Researcher: The target is interleukin-1 beta from Trichosurus vulpecula: IYESDSSFRLVSSQDCTIQDINQKCLALSKASELRALHLNGRNISQQVIFSMKYLLGDIGSQKTHVVLCIKKNNLYLSCVRRGEKPILQLEQIANFPSINVEKRFIFNKVEINNTTEFESAEYPNWYISTSQMDEQPVFLGNIRGGKDITDFILADF

The starting binder is a nanobody: EVQLVESGGGLVQPGGSLRLSCAASGFTVSDNIMSWVRQAPGKGLEWIGTIEADGTINYNPSLKSLVTISRDNSKNTLYLQMNSLRAEDTATYYCAALVKRPGRRFPNLRQYWGQGTTVTVSS

Structure prediction before any mutation:
Amino acid sequence: IYESDSSFRLVSSQDCTIQDINQKCLALSKASELRALHLNGRNISQQVIFSMKYLLGDIGSQKTHVVLCIKKNNLYLSCVRRGEKPILQLEQIANFPSINVEKRFIFNKVEINNTTEFESAEYPNWYISTSQMDEQPVFLGNIRGGKDITDFILADF
Amino acid sequence: EVQLVESGGGLVQPGGSLRLSCAASGFTVSDNIMSWVRQAPGKGLEWIGTIEADGTINYNPSLKSLVTISRDNSKNTLYLQMNSLRAEDTATYYCAALVKRPGRRFPNLRQYWGQGTTVTVSS
């Protein structure tokens, strides 16, 4: 018995930076917590560089499936259940598998105009989100178009 | 409209060779990321290999000695050459693409799949 969901294969990657639409950069405040904050020219180097890893594994799909890795730290964004709610966490993985990529690492990358949303493949309708307030954790939220920010701007690195 | 159409499948004897084609329309094969994937009956997807826009090819290590990926830019077509075929190579073979959308600052890659072509290796 096979399961089509477990067959995702990493096929390409691209280094990039990610900022929310309020121009907050993403940076690690401690080894295990990603935060969104305003950075300026002097401290812009604190922003993390992502390796965005593209996957195939959903026959007939036009969805773009990605894994997000904080490159220097080998920290992977992951969606897991905590009680009744899914949460966003970082997992350190030295040798990330290129085959049978687990769904908790998979995001559906949705492009709308010049912005990007990242929906959890494991938890539909939950999106990578940032707060309006500075220096708050990046989290999973289930409301688009509300007070929390789900739209991001990507740039090549 | 992006389309991928695989062809060249069929019945082949063990030890035989076969070349599969994937004709692409709506985008340029040599500008994008192209992959071959197969699915044996009752099994999950198995990645065969990927050719990047710059021509770099990466193969599934378990299949590397049996397959060759190439493309013909004048025909906008991706190829999979398979040699020394065995019964376990019986599968539906799919062409898949990650296609850049024009006019974006950051490349937005969209996934497209063909409908597949079936290869049966049997005496």

Where do they meet?

Modeller: On target strands bearing Gln14, Tyr54, Leu56, Lys109, Glu111 and Asp156, and on the loop around Ile59. The binder contributes its CDR3 loop and framework residues such as Leu45 and Trp113. Numbering is sequential along each chain, without an antibody scheme. Every structure and binding effect here is computed, not measured.

Researcher: The first round tries Ser35→Val in the binder's CDR1. What happens?

Modeller: It is expected to help. Serine only grazes target Val11 and Leu56, whereas valine settles against Leu56, plausibly a better partner for that nonpolar side chain. This design becomes the incumbent, the best so far, on which edits build.

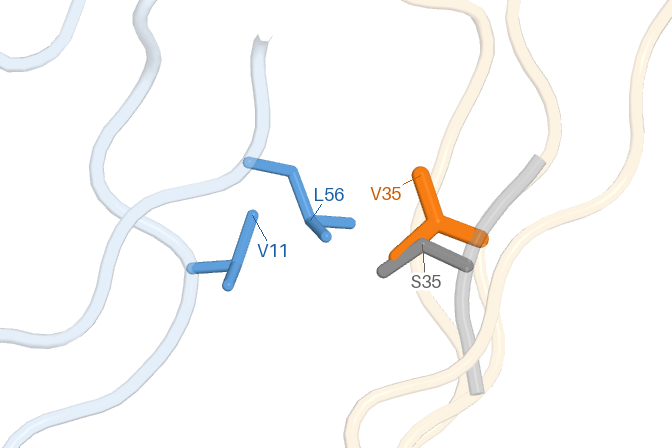
Ser35→Val, with the old side chain gray, the new one orange, and target Val11 and Leu56 blue. The close-ups each come from a single predicted structure, whose polar contacts are dashed; the text follows the consensus of the predictions, so the two can differ.

Researcher: What about Leu109→Arg in CDR3?

Modeller: It is predicted to be harmless, but no gain. Both residues lie against target Tyr54 and hydrogen-bond through their backbone to Thr64, so arginine's long stem apparently substitutes for leucine. The incumbent stays.

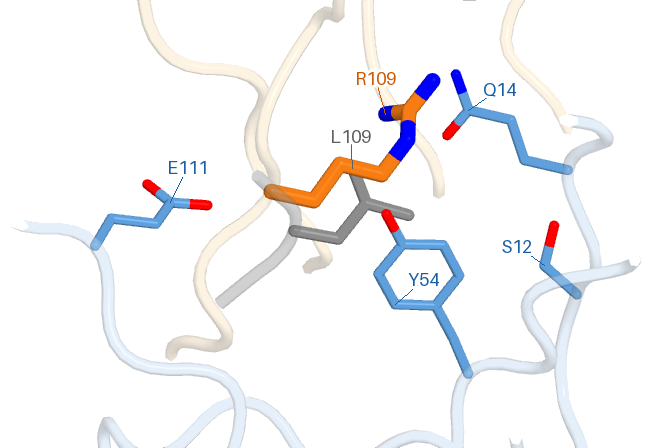
Leu109→Arg beside target Ser12, Gln14, Tyr54 and Glu111.

Researcher: And Pro107→Thr, in the same loop?

Modeller: That ranks worse and is dropped. Proline's backbone bond to target Tyr54 gives way to hydrogen bonds with Asp156. The binder also shifts, and its Leu98 leaves target Val11 and Leu56, which may outweigh the new bonds.

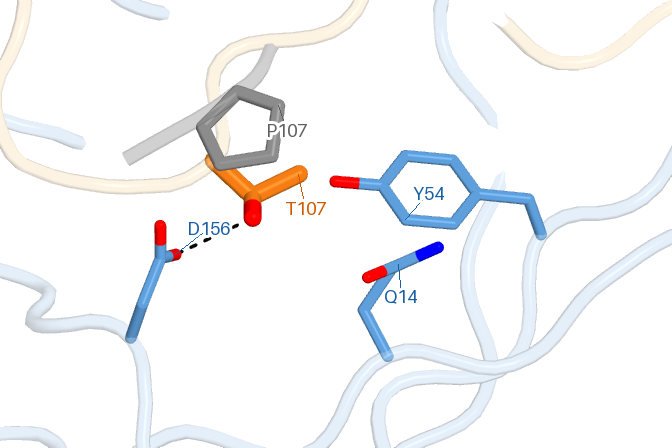
Pro107→Thr with target Gln14, Tyr54 and Asp156.

Researcher: How does Pro107→Tyr fare?

Modeller: Predicted affinity decreases. Tyrosine touches target Gln14 but lacks the backbone bond to Tyr54, and binder Phe106 loses target Met52 and Lys109. The bulky ring may disturb the loop. Proline stays.

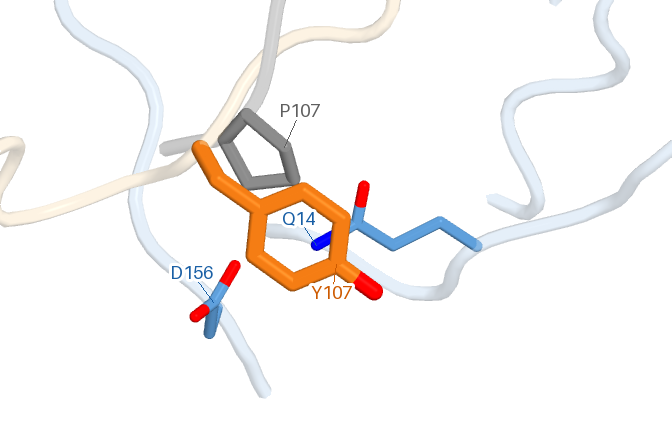
Pro107→Tyr near target Gln14 and Asp156.

Researcher: What if Asp54→Ser in CDR2 accompanies Leu109→Arg and Arg110→Lys?

Modeller: The set is expected to hurt and is not kept. Binder position 54 has no lasting contact either way. Arg109 adds a hydrogen bond to target Gln14, but Lys110 only brushes target Gln62, where arginine rested, and the binder shifts. No single edit can be blamed.

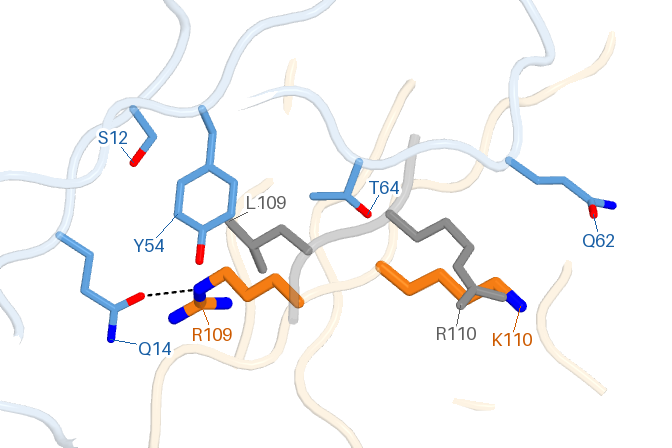
Leu109→Arg and Arg110→Lys with target Gln14, Tyr54, Gln62 and Thr64.

Researcher: And Pro107→Thr with Leu109→Arg and Arg110→Lys?

Modeller: This design is more likely to bind, by the model, and becomes the incumbent. Thr107 trades proline's bond to target Tyr54 for backbone bonds to Gln14 and Asp156, and its hydroxyl also bonds to Asp156. Arg109 keeps target Tyr54 and reaches Gln14, while Lys110 makes little contact. Binder Arg105 pairs backbones with target Asp156. Since neither Thr107 nor Arg109 helps alone, the edits seem to depend on one another.

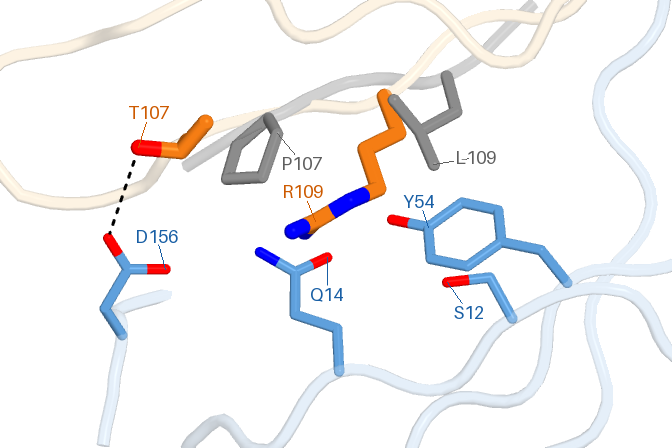
Pro107→Thr and Leu109→Arg with target Ser12, Gln14, Tyr54 and Asp156.

Researcher: From there, what do Thr107→Pro, Arg109→Phe and Lys110→Arg do?

Modeller: Predicted affinity decreases sharply, so the incumbent stands. Phenylalanine still meets target Tyr54, and Arg110 regains target Gln62, but binder positions 107 and 109 lose their hydrogen bonds to Gln14 and Asp156. Proline has neither a backbone NH nor a hydroxyl to donate, which may be part of the cost.

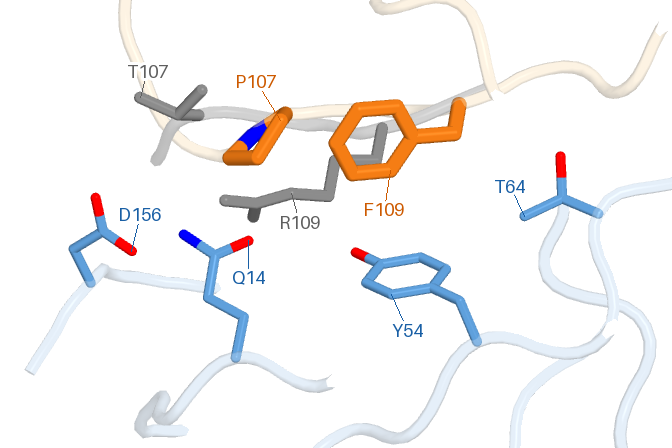
Thr107→Pro and Arg109→Phe with target Gln14, Tyr54, Thr64 and Asp156.

Researcher: How about Thr50→Val in CDR2, with Phe106→Tyr and Arg109→Tyr?

Modeller: They rank slightly worse and are set aside. Neither residue at binder position 50 holds the target. Tyr106 gains a hydrogen bond to target Glu111 but gives up phenylalanine's contact with Gln14, Cys16 and Asp156. Tyr109 retains target Tyr54 without bonding to Gln14. The new bond may partly offset these losses.

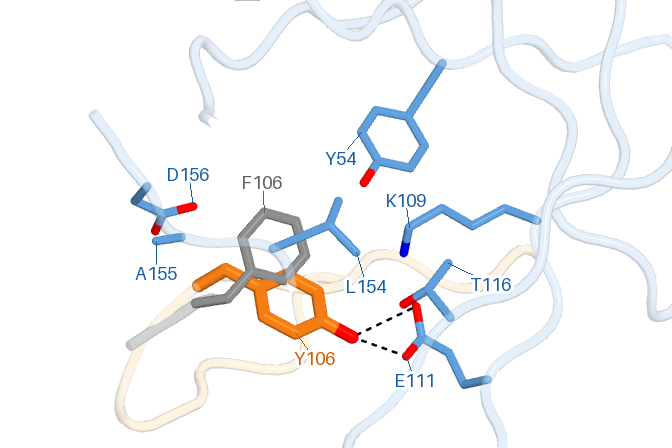
Phe106→Tyr among target Glu111, Leu154, Ala155 and Asp156.

Researcher: This round combines Thr107→Ile, Asn108→Tyr and Gln111→Glu in CDR3. What is the verdict?

Modeller: The combination is predicted to be harmful and is discarded. Ile107 spreads over target Cys16, Met52 and Leu154, and the binder's new glutamate bonds to target His65. However, threonine's hydroxyl bond to target Asp156 disappears, as do asparagine's bonds to target Lys109 and Glu111. The added contacts apparently cannot replace those polar links.

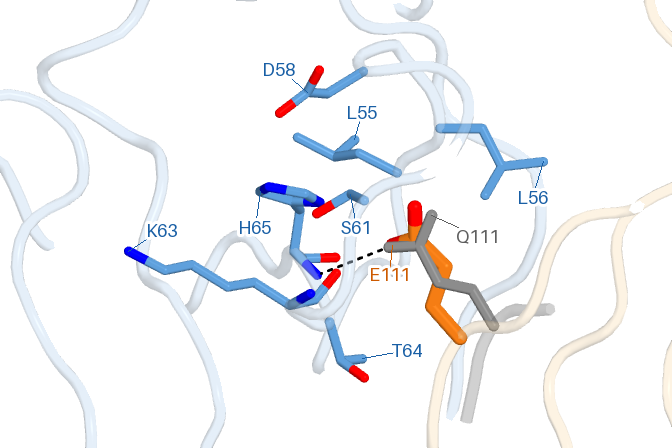
Binder Gln111→Glu near target Leu56, Lys63, Thr64 and His65.

Researcher: And Asn108→Ser alone?

Modeller: Predicted affinity is essentially unchanged. The shorter serine keeps the hydrogen bond to target Glu111 and loses the one to target Lys109, suggesting that the latter is dispensable here. The incumbent retains asparagine.

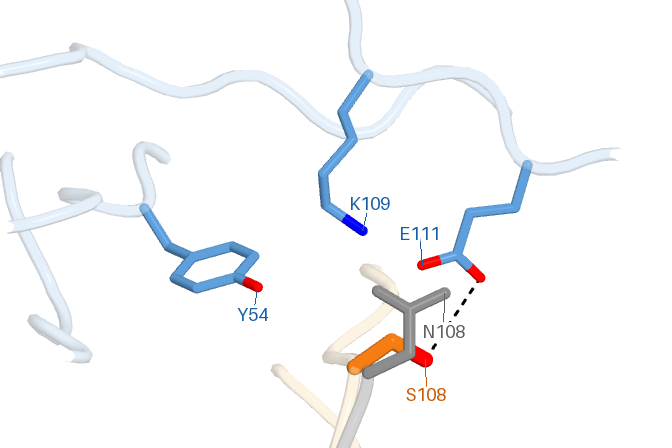
Asn108→Ser with target Tyr54, Lys109 and Glu111.

Researcher: What does Arg109→Trp do?

Modeller: It is expected to hurt, so arginine stays. Tryptophan leans on target Ser12 and Tyr54 but loses the hydrogen bond to Gln14 and the backbone bond to target Lys109. In this version of the loop, a flexible side chain with a polar tip seems to fit better than a broad ring.

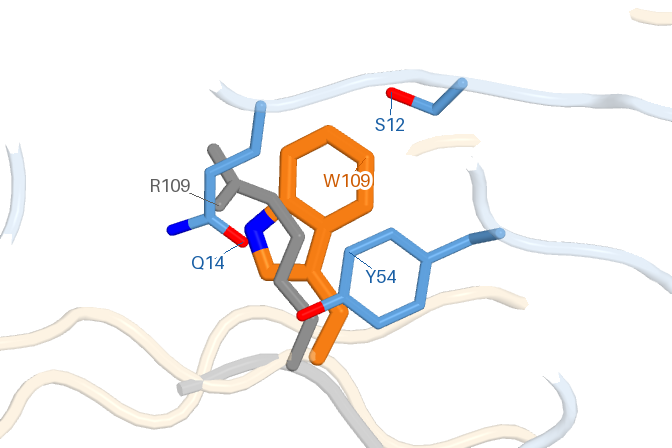
Arg109→Trp beside target Ser12, Gln14 and Tyr54.

Researcher: What about Val35→Ser, Thr107→Pro and Arg109→Leu together?

Modeller: They rank far worse, leaving the incumbent in place. Ser35 hardly reaches target Leu56. Pro107 keeps a backbone bond to target Gln14 but no longer bonds to Asp156, and Leu109 holds only target Tyr54. Binder Arg105 also loses its backbone pairing, so the dismantled network around target Asp156 is a plausible cause.

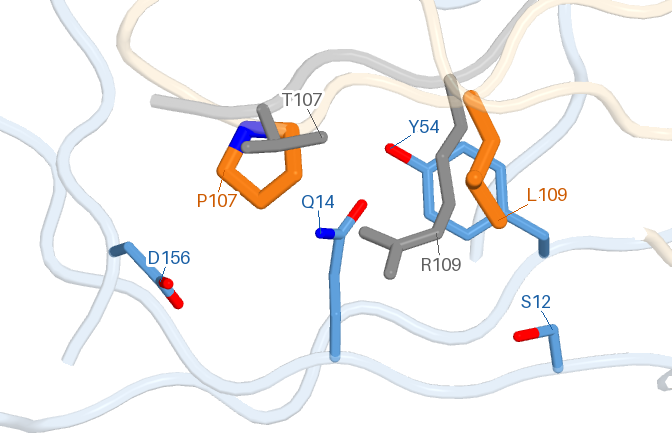
Thr107→Pro and Arg109→Leu with target Ser12, Gln14, Tyr54 and Asp156.

Researcher: And Val29→Ile in CDR1, with Val35→Ser and Asp54→Ser?

Modeller: Predicted affinity increases, and all three enter the incumbent. Binder positions 29 and 54 have no stable contact before or after. Ser35 largely lets go of target Leu56, while binder Val37 picks up Leu56 and Ile59, and Phe106 regains target Met52. The contacts do not clearly explain the gain, especially as valine at 35 ranks better when tried alone.

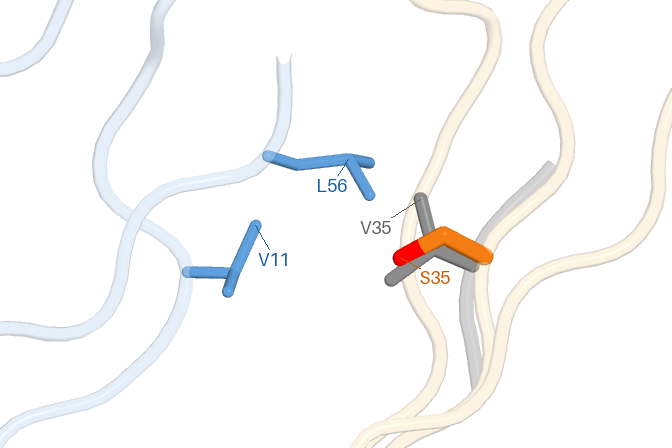
Val35→Ser near target Val11 and Leu56.

Researcher: How do Thr107→Val, Asn108→Asp and Lys110→Arg fare?

Modeller: By the model, that design is less likely to bind, and it is not kept. Valine preserves the backbone bonds but has no hydroxyl for target Asp156. Asp108 forms a salt bridge with target Lys109, and Arg110, unlike the loosely placed lysine, forms one with target Glu111. Yet Asp108 also puts negative charge beside that glutamate, where asparagine made a hydrogen bond. Repulsion, the missing hydroxyl or both may be responsible.

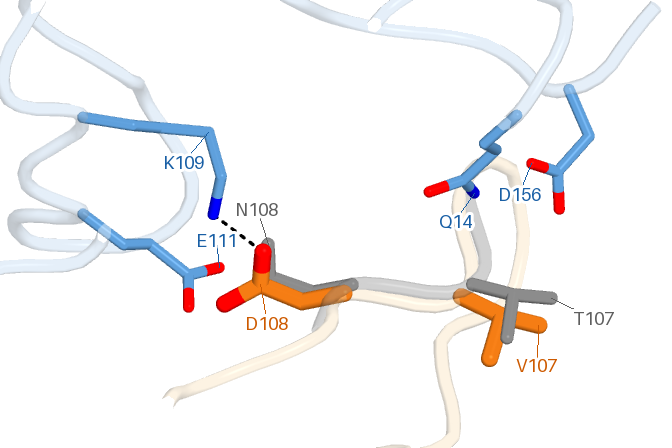
Thr107→Val and Asn108→Asp with target Gln14, Lys109, Glu111 and Asp156.

Researcher: Which design is best overall?

Modeller: The one carrying Val29→Ile, Asp54→Ser, Pro107→Thr, Leu109→Arg and Arg110→Lys, with position 35 back at serine. It ranks far better than the start, and its interface is predicted with confidence: EVQLVESGGGLVQPGGSLRLSCAASGFTISDNIMSWVRQAPGKGLEWIGTIEASGTINYNPSLKSLVTISRDNSKNTLYLQMNSLRAEDTATYYCAALVKRPGRRFTNRKQYWGQGTTVTVSS

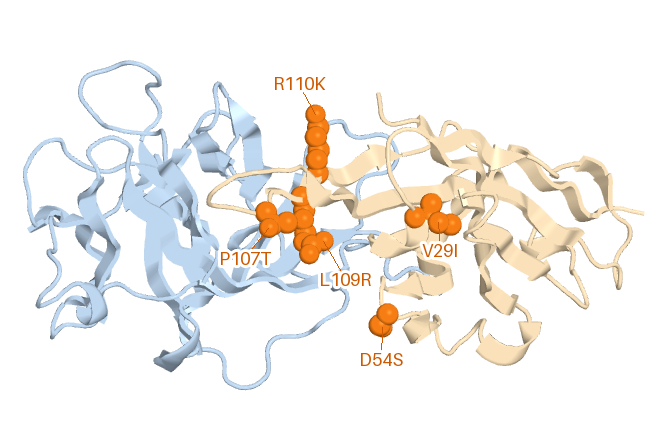
The final complex, with the target pale blue, the binder pale orange, and side chains that differ from the start as orange spheres.

Researcher: So what does this target want from a binder?

Modeller: The predictions favor nonpolar cover for the target's Leu56 to Ile59 stretch, supplied by binder Val37, Leu45, Tyr94 and Trp113, though these are never varied. In CDR3, they favor Phe106 against target Cys16, Met52 and Leu154, flanked by hydrogen bonds to Asp156 from the backbone of binder Arg105 and from Thr107. That threonine is favored together with Lys110 and Arg109, which lies along target Tyr54. Binder position 108 suits a small, neutral, polar side chain, asparagine or serine, facing target Glu111.

Once that loop is in place, the predictions disfavor aromatic rings at binder position 109. They also disfavor losing the hydroxyl at 107 and adding bulk or negative charge at 108, although that evidence comes only from combined edits.